# Mutating a minibinder against an Rrf2 family regulator

The target is an Rrf2 family transcriptional regulator from Enterobacteriaceae.

Target sequence: MMKDNSGSQRASVAVMVMIKFVKQYTGKPISLRQLSKETVSLSYLEQIFRYLRESSLVKATRGPGGGYIPTKENYSVGDIVRAMKCSGLYTQHVILAALDNISLTSLQEDTNYQLSAIE

Starting binder: MTEKEVYELAVDIADAYIEIIKKGKPSKKGKKALKKFKSLSKKELKEVYDEGWKMMEEFILKGKEPGSKEYNKVLKLFVKFFIMAAELLQ

Structure prediction before any mutation:
């Protein structure tokens, strides 16, 4: 039985991690040990990257100097959230479709937020 | 917390997120918002996180202008808020 409020927290952490992952990527694989210096524990990254790999959002490279490389030039928030297999988010395709319109790079843009947009 | 209080906190935290990404540290206003956010107990943070998530779901489901620039601004607000909240809750 999967009831897991931590799943939505995992999705949020995964978005943060992927932002830093793509920012660090220069064409050479990134190890989870290196990524953990700016994000979360190595064991948590291993969990997140297992989901990302299973969804083909990253590709593992093996051996010394191995790590992960991105499989796409641009990711949406929806890509990442969908990959995390959260129970609530996993079953709500309308939510994922909306998040598919939000690219990771657009999250770095300043915006004027208006309360009326939520009413 | 009320819906308005959650929204106002989300705006302040989203601004702080951008300041940290672009400048490496928050502004004075951003630091104050993060300090207020960090002063919440884990129970209070979870309540704020859950209410924010509910608000985002309701916003999406009401769907006034899906895909528009203004609609996407609100989605980005919530996403930035959740990223910062998740980082603080680690």
């Amino acid at each position: 039985m999967m009831k897991d409020n931590s799943g939505s927290q995992r999705a949020s952490v995964a978005v943060m991690v992927m932002i830093k992952f793509v920012k660090q990527y220069t064409g050479k694989p990134i190890s989870l040990r290196q990524l953990s210096k700016e994000t979360v524990s190595l064991s948590y990254l291993e969990q997140i990257f297992r989901y990302l790999r299973e969804s083909s959002l990253v590709k593992a490279t093996r051996g010394p100097g191995g790590g992960y490389i991105p499989t796409k030039e641009n990711y949406s928030v929806g890509d990442i959230v969908r990959a995390m297999k959260c129970s609530g988010l996993y079953t709500q395709h309308v939510i994922l479709a909306a998040l598919d319109n939000i690219s990771l790079t657009s999250l770095q843009e300043d915006t004027n937020y208006q309360l009326s947009a939520i009413e | 917390m009320t819906e308005k209080e959650v929204y106002e906190l989300a705006v302040d935290i989203a601004d702080a997120y951008i300041e940290i990404i672009k400048k490496g540290k928050p502004s004075k206003k951003g630091k104050k918002a993060l300090k207020k956010f960090k002063s919440l107990s884990k129970k209070e943070l979870k309540e704020v996180y859950d209410e924010g998530w509910k608000m985002m779901e309701e916003f999406i489901l009401k769907g006034k202008e899906p895909g528009s620039k203004e609609y996407n601004k609100v989605l980005k607000l919530f996403v930035k808020f959740f990223i910062m909240a998740a980082e603080l809750l680690q």

All structures and binding effects described here were predicted by computation, not measured.

## Ile21 to Phe and Lys46 to Arg

The first mutant combined Ile21 to Phe with Lys46 to Arg, and predicted affinity was essentially unchanged. Ile21, in the binder's first helix, had rested against the target's Gln108, whereas Phe found no stable partner. In helix 3, Arg46 traded a glancing contact with target Asn5 for packing against Met2. Gains and losses may have cancelled as the binder shifted, and the starting design was kept.

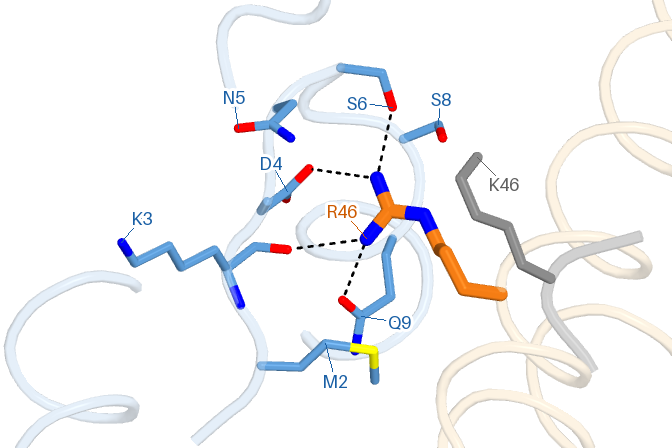
Lys46 to Arg near target Met2 and Asn5, with the old side chain gray, the new one orange and target residues blue. The close-ups each come from a single predicted structure, whose polar contacts are dashed; the description keeps to bonds found in a majority of the models.

## Ile21 to Gln and Tyr49 to Phe

With Ile21 to Gln and Tyr49 to Phe, predicted affinity was much higher. Gln21 preserved the contact with target Gln108. In helix 3, Tyr49 had hydrogen-bonded to the target's Ser12 and the backbone of Ser8 and Gln9; Phe, lacking the hydroxyl, packed against all three. Binder Leu61 also reached target Val94 and Ile95.

A snug ring may have suited this site better than a hydroxyl that must shed water to bind, though neither mutation was tested alone. Both were carried forward in the best design so far.

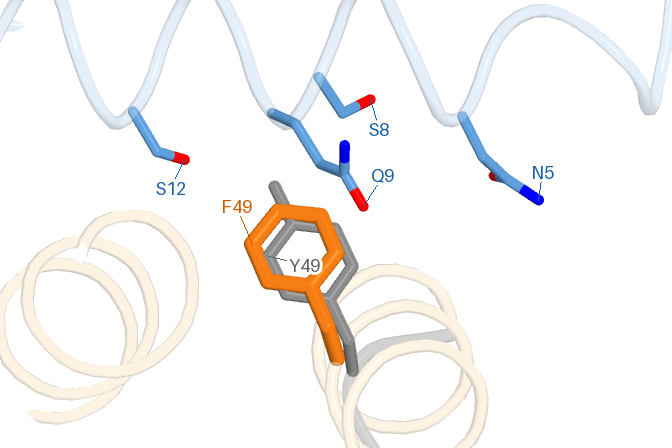
Tyr49 to Phe beside target Ser8, Gln9 and Ser12.

## Glu57 to Trp

Changing Glu57 to Trp in helix 3 had a strongly negative predicted effect. Glu had lain against target Ile95, and Trp additionally reached the target's Leu89 and Gln92. However, the binder moved, and its Ile18 and Gln21 left target Gln108. The bulky ring may have won local contacts at the expense of the overall fit.

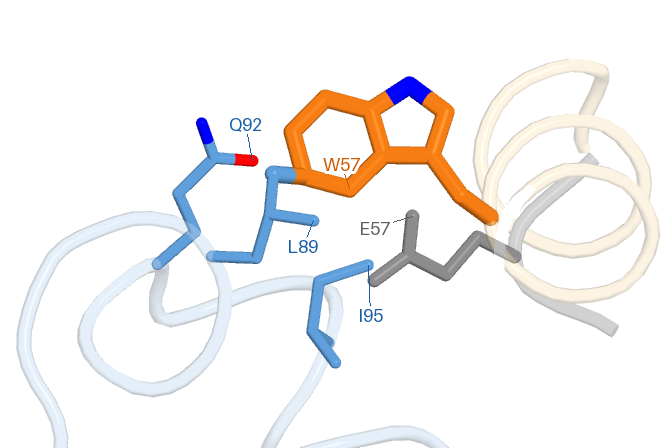
Glu57 to Trp with target Leu89, Gln92 and Ile95.

## Asp15 to Thr and Gln21 to Tyr

Predicted affinity was far lower for Asp15 to Thr together with Gln21 to Tyr. Position 15, in helix 1, had no lasting target contact either way. Tyr21, like Phe earlier, failed to hold target Gln108, and the binder shifted. Aromatic rings seemed ill-suited to that contact, but the two mutations' effects could not be separated.

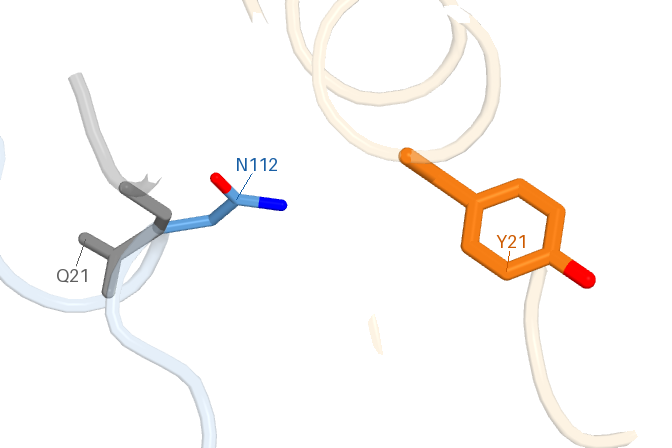
Gln21 to Tyr near target Asn112, with the old binder overlaid on the new pose.

## Phe82 to Tyr

Phe82 to Tyr, in helix 4, left predicted affinity much lower. Both rings only grazed target Ser12, so local contacts offered little explanation. The added hydroxyl may have disturbed the binder's own packing; the pose changed, and binder Ile18 and Gln21 lost target Gln108.

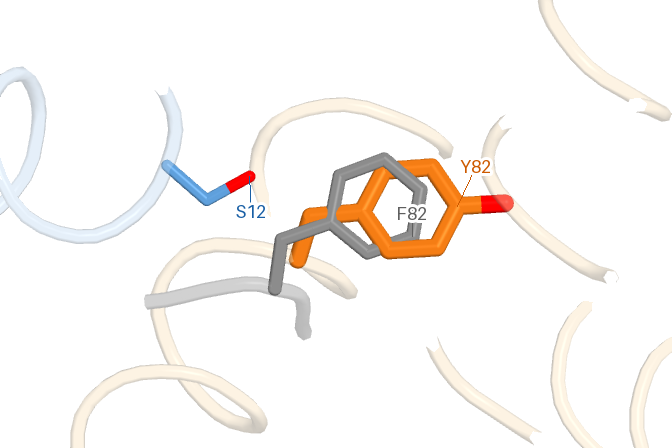
Phe82 to Tyr beside target Ser12.

## Leu89 to Phe

Mutating the binder's Leu89 to Phe produced a large negative predicted effect. At the end of helix 4, both side chains packed against target Gln9. The ring gained no new partner, and its different shape may have prompted the accompanying shift, which broke binder contacts with target Gln108 and Thr111.

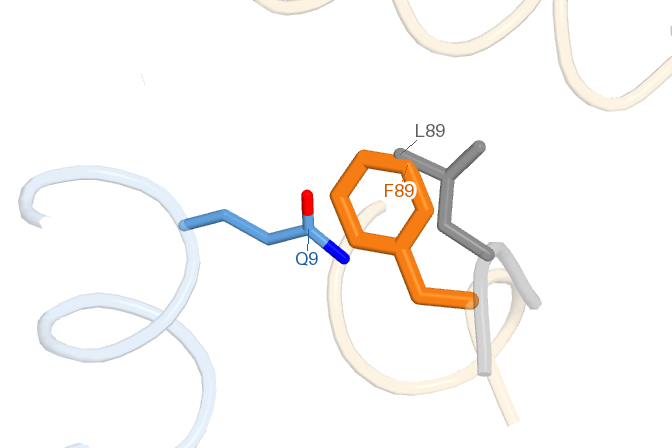
Binder Leu89 to Phe against target Gln9.

## Lys22 to Arg

For Lys22 to Arg in helix 1, predicted affinity was lower. Lys had brushed the target's Gln108 and Asp110, while Arg made no persistent contact. Binder Gln21 and Lys73 also lost their partners. Keeping the positive charge was apparently not enough, perhaps because Arg's broader tip fitted less well.

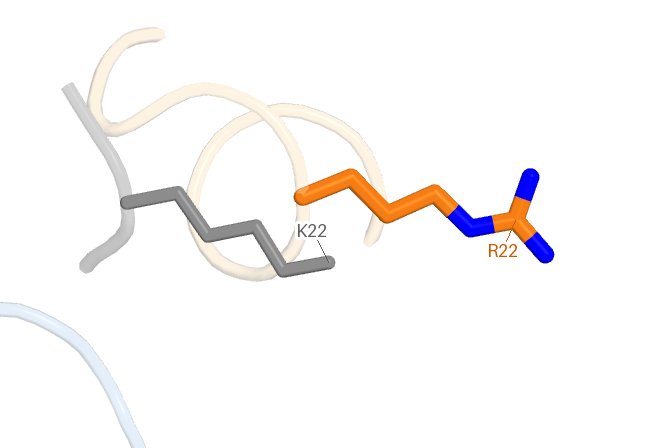
Lys22 to Arg, with the old binder overlaid on the new pose and no target residue close enough to draw.

## Tyr71 to Glu and Lys80 to Pro

The predicted effect of Tyr71 to Glu plus Lys80 to Pro, both in helix 4, was strongly negative. Position 71 stayed at the fringe of target Ala98. Pro80 still touched target Leu107 but lost the hydrogen bond Lys had made to the backbone of Glu109. Proline also tends to disrupt helices, making it a plausible culprit, although Glu71 may have contributed.

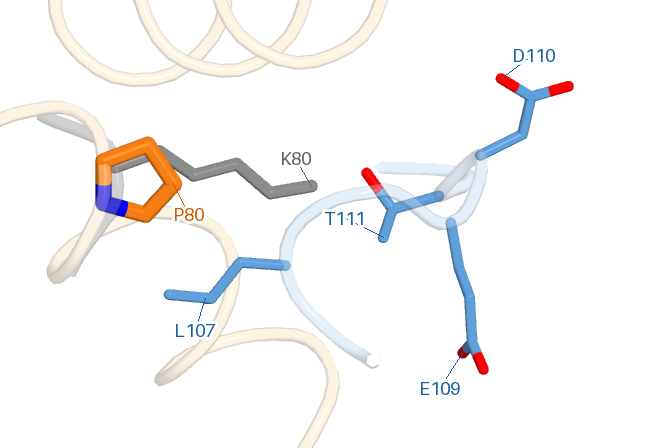
Lys80 to Pro near target Leu107 and Glu109.

## Leu77 to Gln

The Leu77 to Gln mutant had lower predicted affinity. Neither side chain held a consistent target contact here, yet the binder moved and lost its packing against target Gln108. A polar residue may have weakened the hydrophobic packing that positions helix 4.

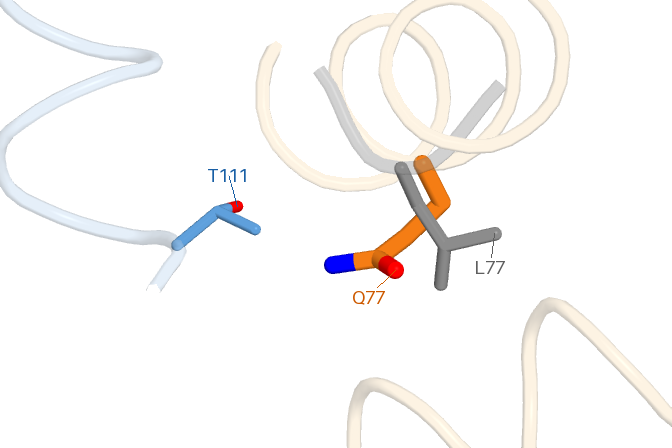
Leu77 to Gln near target Thr111.

## Glu57 to Asp and Asn72 to Ser

Pairing Glu57 to Asp with Asn72 to Ser gave much lower predicted affinity. Asp57 still reached target Ile95, but Ser72, in helix 4, lost the contact Asn had made with target Ile102. The binder also slid away from target Gln108. Either shortened side chain could have been responsible.

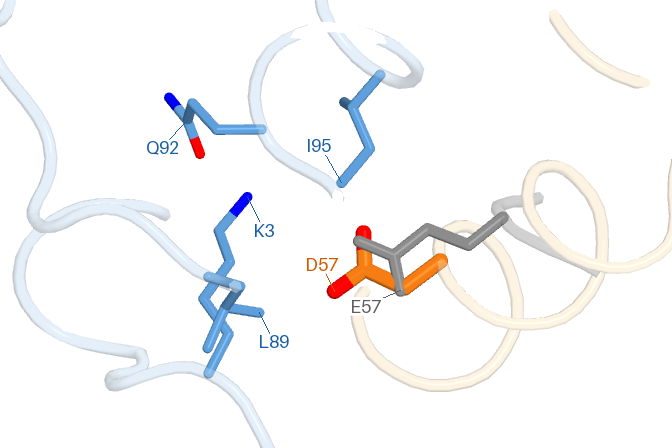
Glu57 to Asp near target Leu89, Gln92 and Ile95.

## Glu57 to Asp

On its own, Glu57 to Asp also had a large negative predicted effect, so Ser72 was not needed for such a loss. This time Asp touched the target's Leu89 instead of Ile95, and binder Ile60 lost target Ala98. With both Asp and Trp faring poorly, the position seemed to favor Glu's length and flexibility over charge or bulk alone.

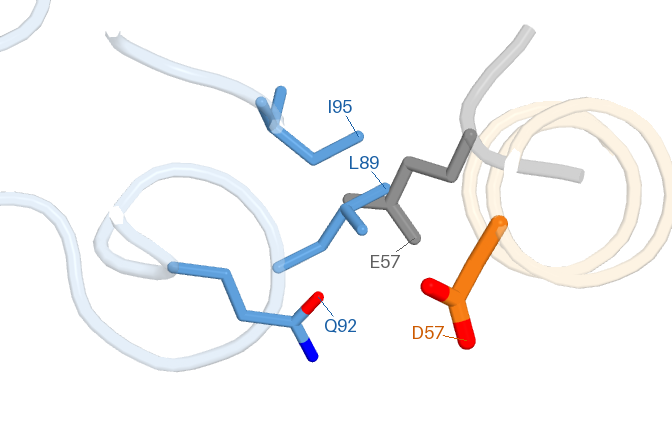
Glu57 to Asp with target Leu89, Gln92 and Ile95.

## Met56 to Trp

Predicted affinity was far lower with Met56 to Trp. Met, in helix 3, had nestled against target Leu99. The mutant could not be placed reliably on the target, so its contacts were uncertain. A rigid double ring may not have fitted where flexible Met did.

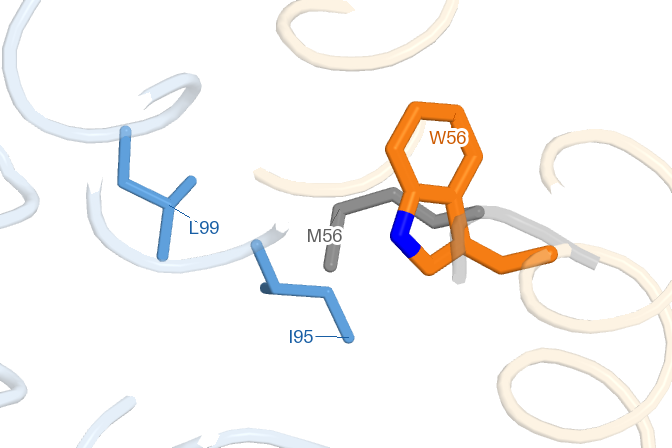
Met56 to Trp near target Ile95 and Leu99.

## Lys46 to His

Lys46 to His had a negative predicted effect. Lys had skimmed the target's Ser6 and Gln9, and His only skimmed Gln9. In the altered pose, binder Trp53 gained hydrogen bonds to target Ser8 and Ser12, but contacts with Gln108 disappeared. This edge may prefer a long, charged side chain, consistent with the earlier tolerance of Arg in a double mutant.

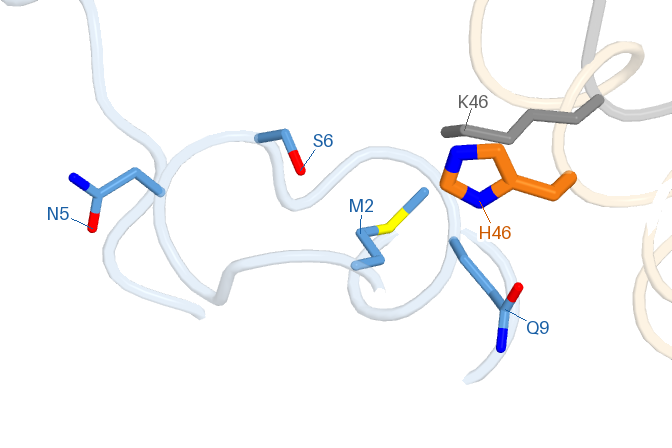
Lys46 to His near target Ser6 and Gln9.

## Leu89 to Asn

Changing the binder's Leu89 to Asn resulted in much lower predicted affinity. The polar side chain hardly reached target Gln9, and the binder shifted; a new hydrogen bond from its Gln21 to target Asp110 did not compensate. Together with the Phe result, this suggested that both Leu's shape and its hydrophobicity mattered.

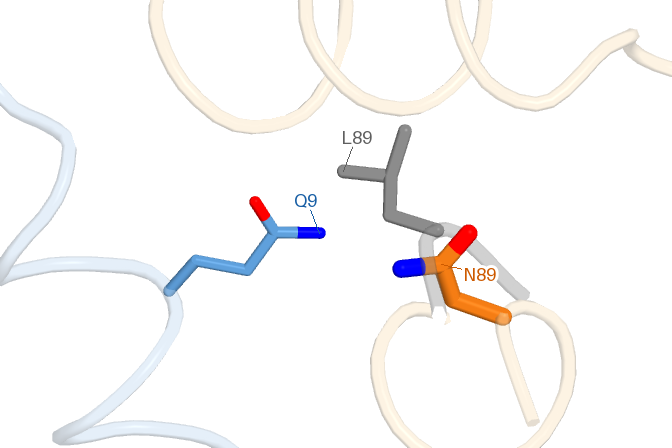
Binder Leu89 to Asn beside target Gln9.

## Ile18 to Val

With Ile18 to Val in helix 1, predicted affinity was higher. Ile had packed against the target's Gln108 and Asp110; Val, one carbon smaller, touched Gln108 and Glu109. Neighboring binder Tyr17 gained target Leu107, suggesting that the helix settled more comfortably.

Binder Gln21 lost target Gln108, so that contact, absent from many weaker mutants, was apparently dispensable. Val18 joined Gln21 and Phe49 in the best design so far.

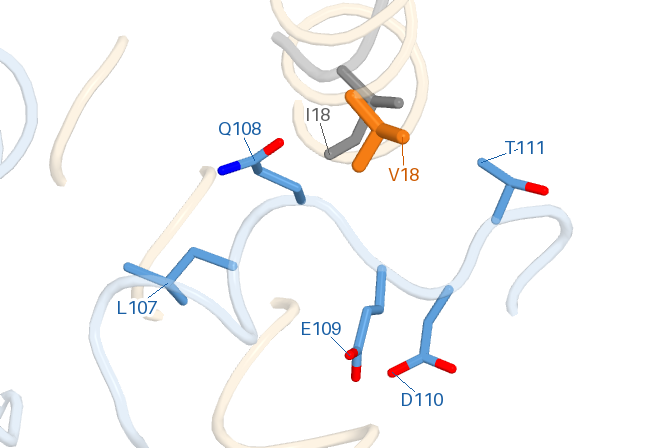
Ile18 to Val beside target residues Leu107 through Thr111.

## Asn72 to Tyr and Ala86 to Trp

Combining Asn72 to Tyr with Ala86 to Trp had a strongly negative predicted effect. These helix 4 positions had sat against target Ile102 and Ser12, respectively. No dependable binding arrangement emerged for the mutant. Crowding was a plausible cause, particularly where Trp replaced tiny Ala, but neither mutation was isolated.

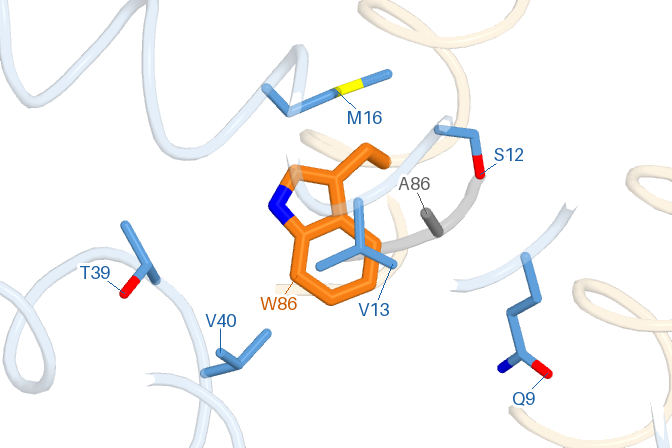
Ala86 to Trp near target Gln9, Ser12, Val13 and Met16.

## The final design

The best design overall carried Ile18 to Val, Ile21 to Gln and Tyr49 to Phe. Its interface was confidently modelled, and its predicted affinity was much higher than the starting binder's.

Final binder: MTEKEVYELAVDIADAYVEIQKKGKPSKKGKKALKKFKSLSKKELKEVFDEGWKMMEEFILKGKEPGSKEYNKVLKLFVKFFIMAAELLQ

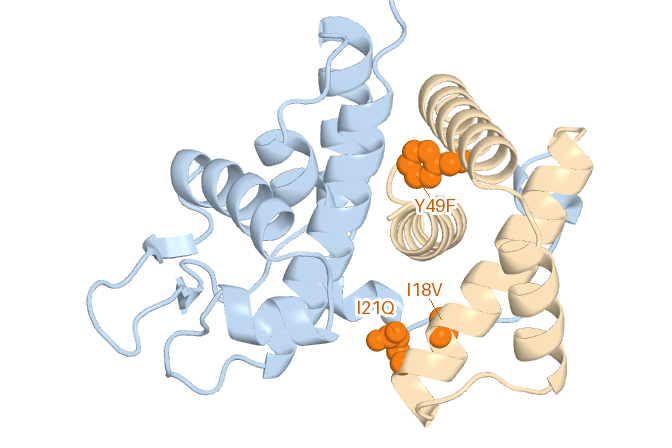
The final complex, with the target pale blue, the binder pale orange and the mutated side chains as orange spheres.

## What this target wants from a binder

The predictions favored closely fitted packing along three binder helices. Helix 1 did best with compact Val18 against target Gln108 and Glu109, and with polar Gln21, which finally hydrogen-bonded to target Lys23. In helix 3, the favored design had aromatic Phe49 against target Ser8, Gln9 and Ser12, flexible Met56, and Glu57 and Ile60 against target Ile95. The preferences for Gln21 and Phe49 rested on their joint result.

Along helix 4, hydrophobic Leu75, Val79 and Ile83 covered the target's Ile102, Leu107, Val15 and Met16, though these were never varied. Binder Lys76 and Lys80 engaged target Glu109 through a salt bridge and a backbone hydrogen bond, while small Ala86 and aliphatic Leu89 fitted against target Ser12 and Gln9.

The predictions disfavored larger rings at binder positions 56, 57 and 89, shortening Glu57, replacing Lys22 with Arg or Lys46 with His, and adding polarity at 77, 82 or 89. Double mutants also argued, less directly, against proline at 80 and bulk at 72 or 86. Above all, they favored side chains that fitted their site without displacing the rest of the binder.